User: The target is a TetR family transcriptional regulator from Geodermatophilaceae.

Target sequence: MTEPHDHRARRRQATHRRIYTTAMRLFTEHGYDAVTVGHIAAASKVSVPTFYDHFPSKEHIVLPMPEPGEVQQALAAQPEGLSIAERMRVGILAWLGSFQGPDRDELLERWRIVVTTPGLRTRAATFERATAEMVLDVVQPDDRAVVPDVVVNASLSAYTQILVRWAEGEGKVPLEDVAEQVLAALRQL

Starting minibinder: SERLTSPEPHFLFFSIVADPRNTELFLRAVDEAIEASGDDGARGRFLAYGAASRLVVREVRRRLA

Modelled complex:
């Protein structure tokens, strides 16, 4: 009987979505800084430990990071053929393209909160640098070269600028157009 | 367990950056999706990126299973 596995996973995903949706509503209604984990847990009808089973912190609702196991699963042998610049560009396009339909609406709402909350804008830059370190660890485990460091950091900064500009414009300019403008500017450097 | 939807875009990103075989799979899937739709404008390209992204996630997870 495979249904018990499906039911457990479905319930967990439903709980995850309920916590996320509740948190986003509270952030929109009261401002990010005014909402605590305790407020979110109570409104979501979960315990605080259950909240932490789903989100390591309040900020991870709007600025998610991969779990360590997912990063380890993505690790591979040293790349050959395509340059780091090209792989970063393609990765960013894949990243942005993964947000379609309702997922895109949620992305905009998260970044609206980020751009209107000064502490989160600072944390976004910290998350950007942490992401860059993870990339560099995967592609250059033995040595750090200047060119990959610069390319990776510049590319992630461009990704962040796409989302910030899109959210500051309230999504009135399509994400596709903002992305092409920013990436075109990056290529001219 | 891979609960989780929230890090799927990060998993996708790291998979593409870490392994040029995944980068090339994505690019081929994009070309195929654009050819099928007939739309190579910005909107058509981004729809193709979405389809290619789902294919890459499935293939990478299949290899790791």

All structures and binding effects here come from computational prediction, not laboratory measurement.

Predict the outcome of F26W/F46S/L64N on complex formation.

Model: Complex formation is predicted to be favoured, so this becomes the baseline. In binder helix 2, Trp26 keeps phenylalanine's contacts with target Val90 and Ala94 and adds Leu93. In helix 3, Ser46 gives up hydrophobic packing but adds hydrogen bonds to target Gln100 and Glu176. Asn64 only grazes target Gln73, where leucine packed. No single change can take the credit.

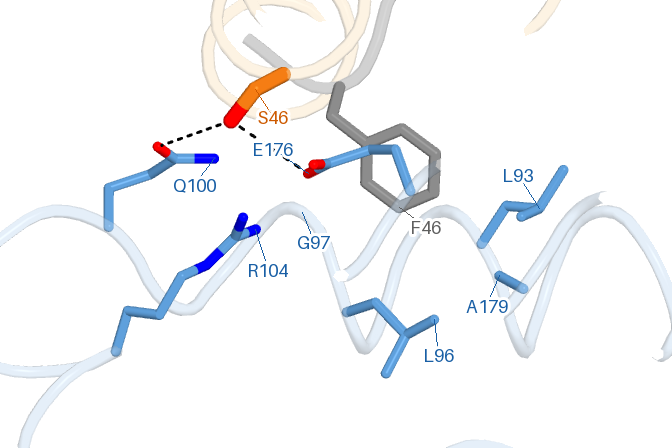
F46S near target Leu93, Gln100 and Glu176, with the old side chain gray, the new one orange and target residues blue. Here and below, any dashes link polar atoms that lie close in one sampled model; the discussion ignores those that don't recur across predictions.

User: Verdict on F14A?

Model: Detrimental, by prediction. Phe14, in binder helix 1, rests against target Pro66, Val71, Met134 and Val135. Alanine touches only Val71 and Leu75, probably leaving this hydrophobic pocket underfilled. Phenylalanine stays.

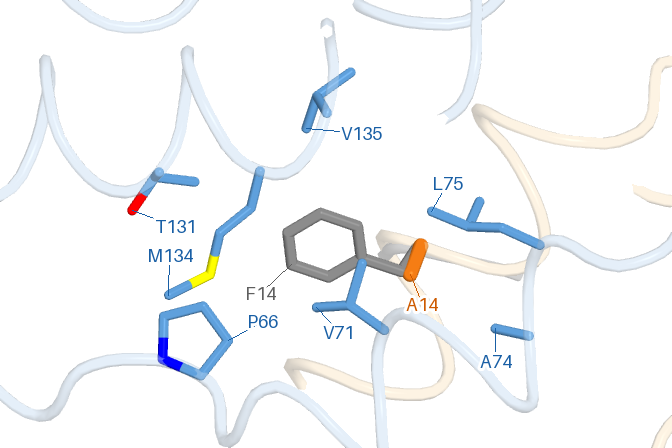
F14A among target Pro66, Val71, Leu75, Met134 and Val135.

User: Assess whether L27Y/R45S/Y49F damages binding.

Model: It does; predicted binding suffers, and the baseline stands. Binder Tyr27 retains leucine's contact with target Val90 and adds hydrogen bonds to Glu86 and Arg89, while Phe49 packs much as tyrosine did. Ser45, however, loses arginine's salt bridges to target Asp177 and Glu180, a plausible but unisolated cause.

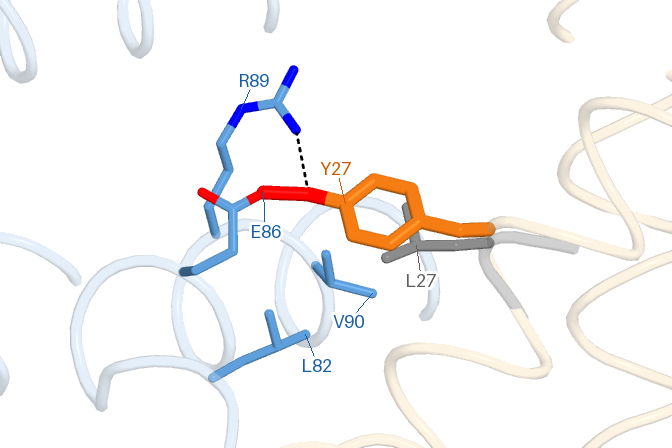
L27Y beside target Glu86, Arg89 and Val90.

User: What's R21K likely to do to binding?

Model: Likely nothing, so it isn't kept. Arg21, in binder helix 2, only brushes target Ala77, and lysine makes no lasting contact.

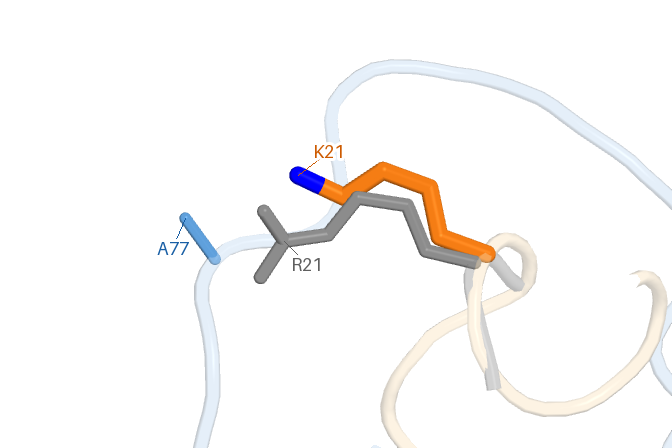
R21K near target Ala77.

User: Comment on whether R21H favours or disfavours binding.

Model: It does neither in the prediction. Histidine also finds no stable partner, suggesting that this position contributes little. The binder keeps Arg21.

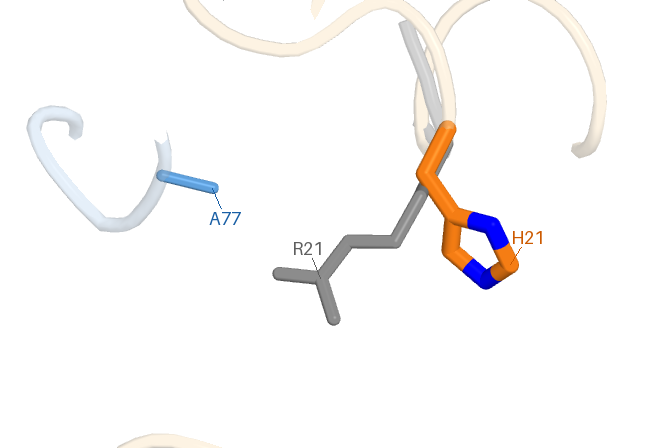
R21H near target Ala77.

User: Rate D19N as positive, negative or null for affinity.

Model: Positive, most likely, and it joins the baseline. This residue sits in the loop between binder helices 1 and 2. Aspartate skims target Ala77 and asparagine skims Ala76, which hardly explains the gain. Removing a negative charge near the target's acidic Glu80 might help.

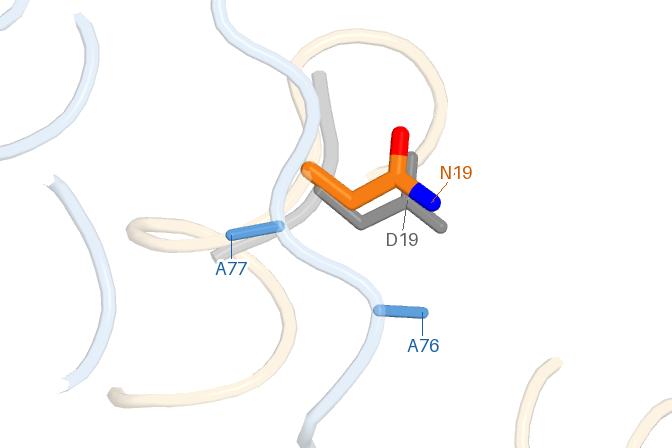
D19N near target Ala76 and Ala77.

User: Predict the effect of L4F/E24T/G50N on complex formation.

Model: Complex formation is predicted to be disfavoured, so all three are dropped. In the binder's opening loop, Phe4 trades faint contacts with target Asp103 and Glu106 for one with Tyr20. Thr24 largely loses glutamate's packing against target Leu82. Asn50 reaches further than glycine, hydrogen bonding to the target's Gly97 backbone and touching Gln100. This round alone cannot assign the loss.

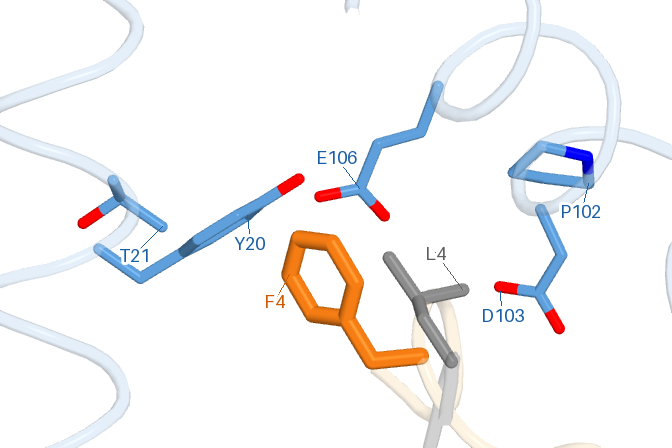
L4F near target Tyr20, Asp103 and Glu106.

User: Verdict on H10I/W26L/Y49A?

Model: Strongly detrimental in the prediction, and discarded. No reliable bound arrangement emerges, so the new contacts are unknown. In the baseline binder, His10 hydrogen bonds to target Glu70, Trp26 covers Val90, Leu93 and Ala94, and Tyr49 lies against Leu93 and Glu176. Removing a ring from each helix may strip away too much support at once.

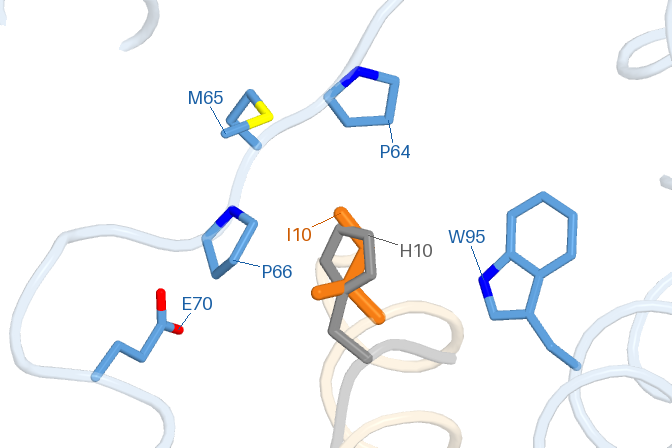
H10I near target Pro64, Pro66 and Glu70.

User: Assess whether R3Y/T5N/H10Y damages binding.

Model: It doesn't; predicted binding is stable, and the baseline is unchanged. Where binder Arg3 grazed target Asp103, tyrosine packs against Phe99, Asp103 and Arg110, hydrogen bonding to the last. Binder position 5 stays unengaged. Tyr10 replaces histidine's hydrogen bond to target Glu70 with one to the Pro64 backbone. Gains and losses may cancel.

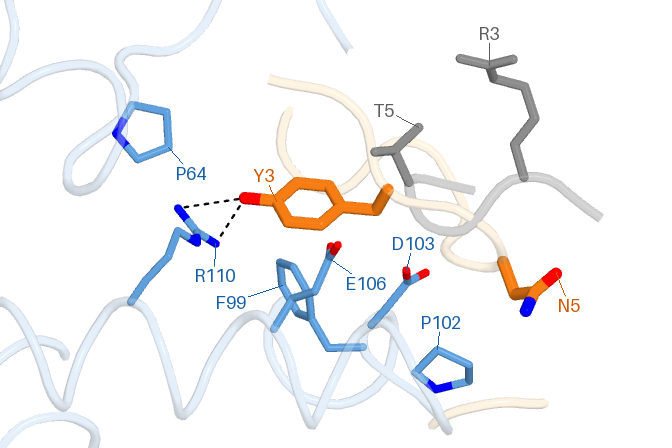
R3Y/T5N near target Phe99, Asp103 and Arg110, with the old binder laid onto the new pose.

User: What's T23Y likely to do to binding?

Model: Likely diminish it sharply, so threonine stays. Thr23, in binder helix 2, nestles among target Leu82, Arg87 and Val90. Tyrosine adds Glu86, but binder Pro20 loses target Arg87 and binder Glu24 loses target Leu82. The bulky ring seems to push its neighbours away.

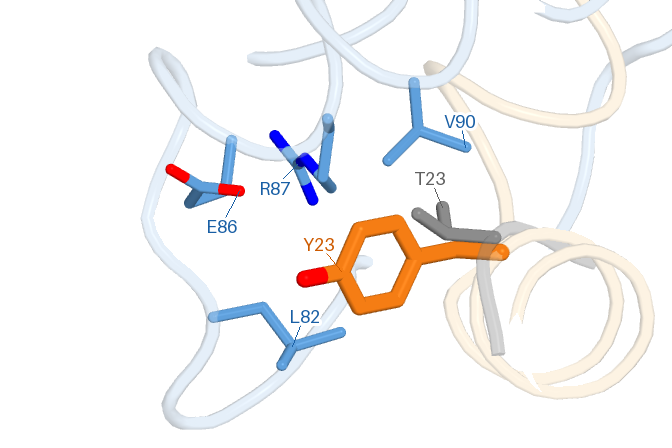
T23Y among target Leu82, Glu86, Arg87 and Val90.

User: Comment on whether L4F alone favours or disfavours binding.

Model: Neither, as modelled, and it isn't adopted. Binder Phe4 settles against target Tyr20 in place of leucine's faint contacts, without benefit. That points to E24T, G50N or the combination for the earlier loss.

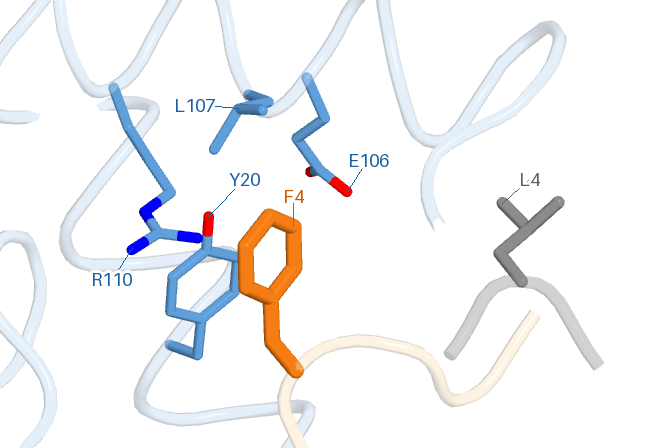
L4F beside target Tyr20 and Glu106, with the old binder laid onto the new pose.

User: Rate H10R/V17T/E24N for affinity.

Model: Strongly negative, most likely, and the baseline holds. Binder Arg10 forms a salt bridge with target Glu70 but loses histidine's contact with Pro64. Thr17 preserves valine's backbone hydrogen bond to target Arg87 and packing against Met88, and Asn24 still touches target Leu82. These contacts don't explain so large a drop, though a hydroxyl beside hydrophobic Met88 could be costly.

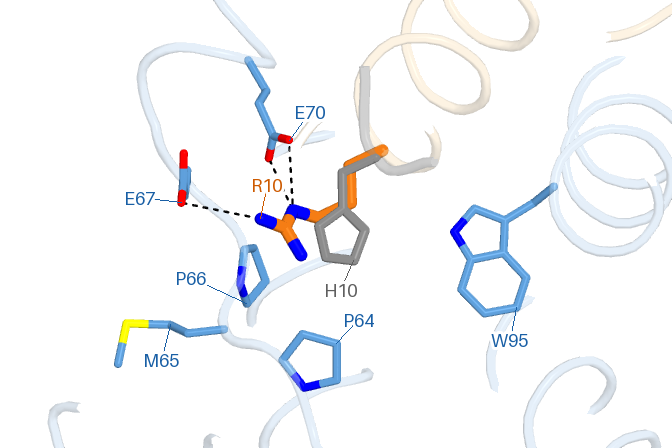
H10R near target Pro64, Pro66 and Glu70.

User: Predict the outcome of E24Q on complex formation.

Model: Complex formation is predicted to be disfavoured, so the binder keeps Glu24. Both side chains lie against target Leu82, and the contacts offer no explanation. The negative charge may matter, since the threonine and asparagine variants also lacked it and fared worse, albeit alongside other changes.

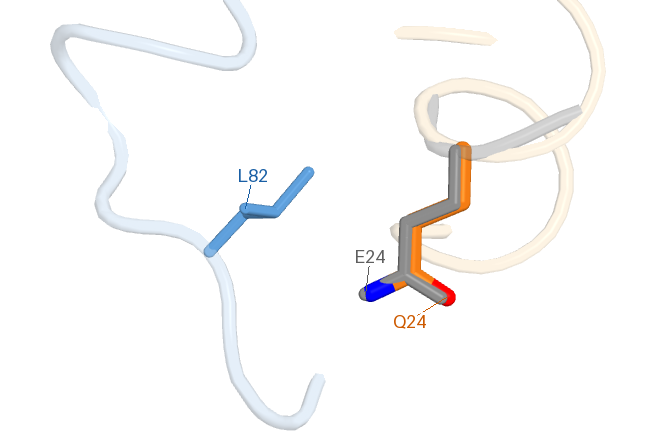
E24Q beside target Leu82.

User: Verdict on L12Y?

Model: Predicted to be very detrimental, so leucine remains. Leu12, in binder helix 1, sits against target Ala94, whereas tyrosine meets Ser98 instead. The longer, more polar side chain probably cannot fit that close hydrophobic contact.

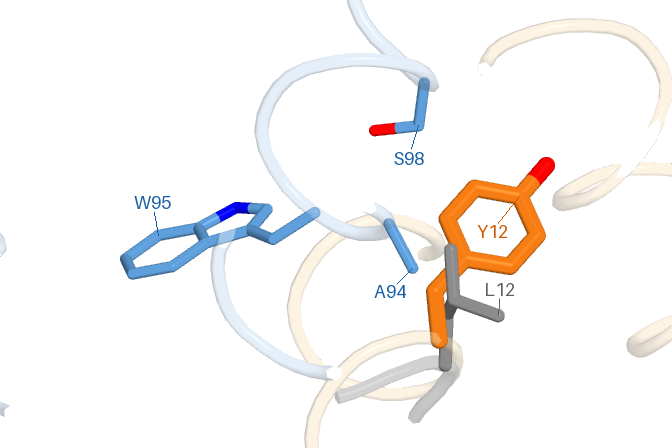
L12Y near target Ala94 and Ser98.

User: Assess whether I16F damages binding.

Model: It does; predicted binding suffers badly, and isoleucine is retained. Ile16, in binder helix 1, packs against target Val90 and Gly91. Phenylalanine also reaches Ala94, but binder Leu12 loses that residue and binder Phe13 loses target Val135. The ring appears to crowd a tight fit.

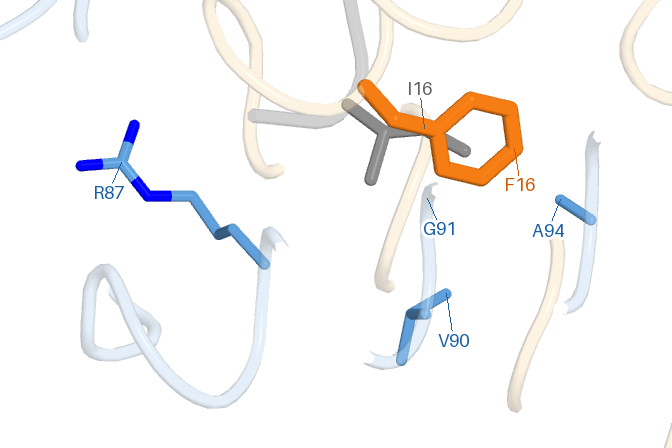
I16F against target Val90, Gly91 and Ala94.

User: What's P9R likely to do to binding?

Model: Likely enhance it, and it enters the baseline. Near the start of binder helix 1, arginine keeps proline's packing against target Trp95 and Phe99. It adds hydrogen bonds to Ser98 and a salt bridge to Asp103. A long hydrocarbon stem with a charged tip plausibly suits this aromatic patch with its polar rim.

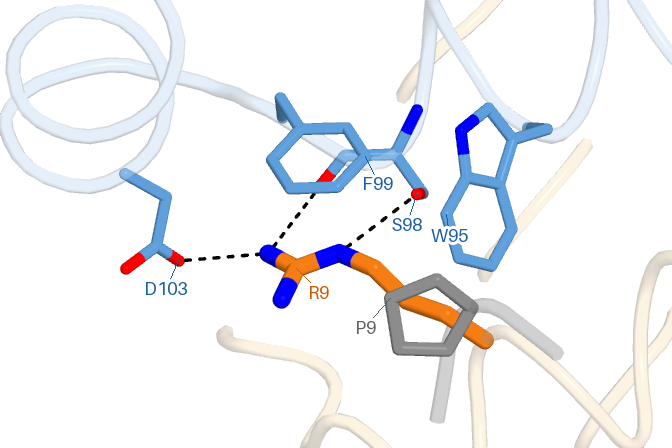
P9R among target Trp95, Ser98, Phe99 and Asp103.

User: Which design is best overall, and what does this target want?

Model: The best carries P9R/D19N/F26W/F46S/L64N and is predicted to bind far better than the starting design, with a confidently modelled interface.

Final sequence: SERLTSPERHFLFFSIVANPRNTELWLRAVDEAIEASGDDGARGRSLAYGAASRLVVREVRRRNA

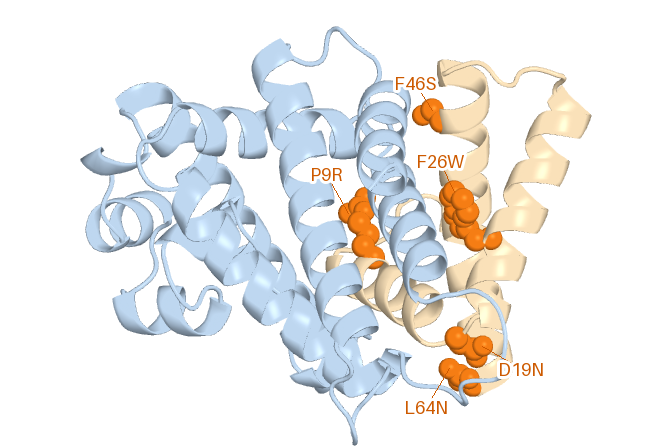
The final complex, with the target pale blue, the binder pale orange and side chains that differ from the start as orange spheres.

The predictions favour a closely fitted hydrophobic core. Binder Phe14 fills the pocket at target Met134 and Val135, with binder Phe13 packed alongside. Binder Leu12, Ile16 and Thr23 suit the target helix running from Arg87 to Ala94 at their present sizes. Trp26 covers the same helix, though it is never tested alone.

Around that core, the predictions favour binder Arg9 reaching target Ser98 and Asp103, neutral asparagine at binder position 19 and glutamate at 24. Binder Arg45 and Ser46 supply polar partners for target Asp177, Glu176 and Gln100, with support only from combined changes. Binder positions 4 and 21 tolerate the replacements tried.

They disfavour shrinking binder Phe14, neutralising Glu24 and, especially, placing aromatic rings at 12, 16 or 23, where added reach costs existing packing.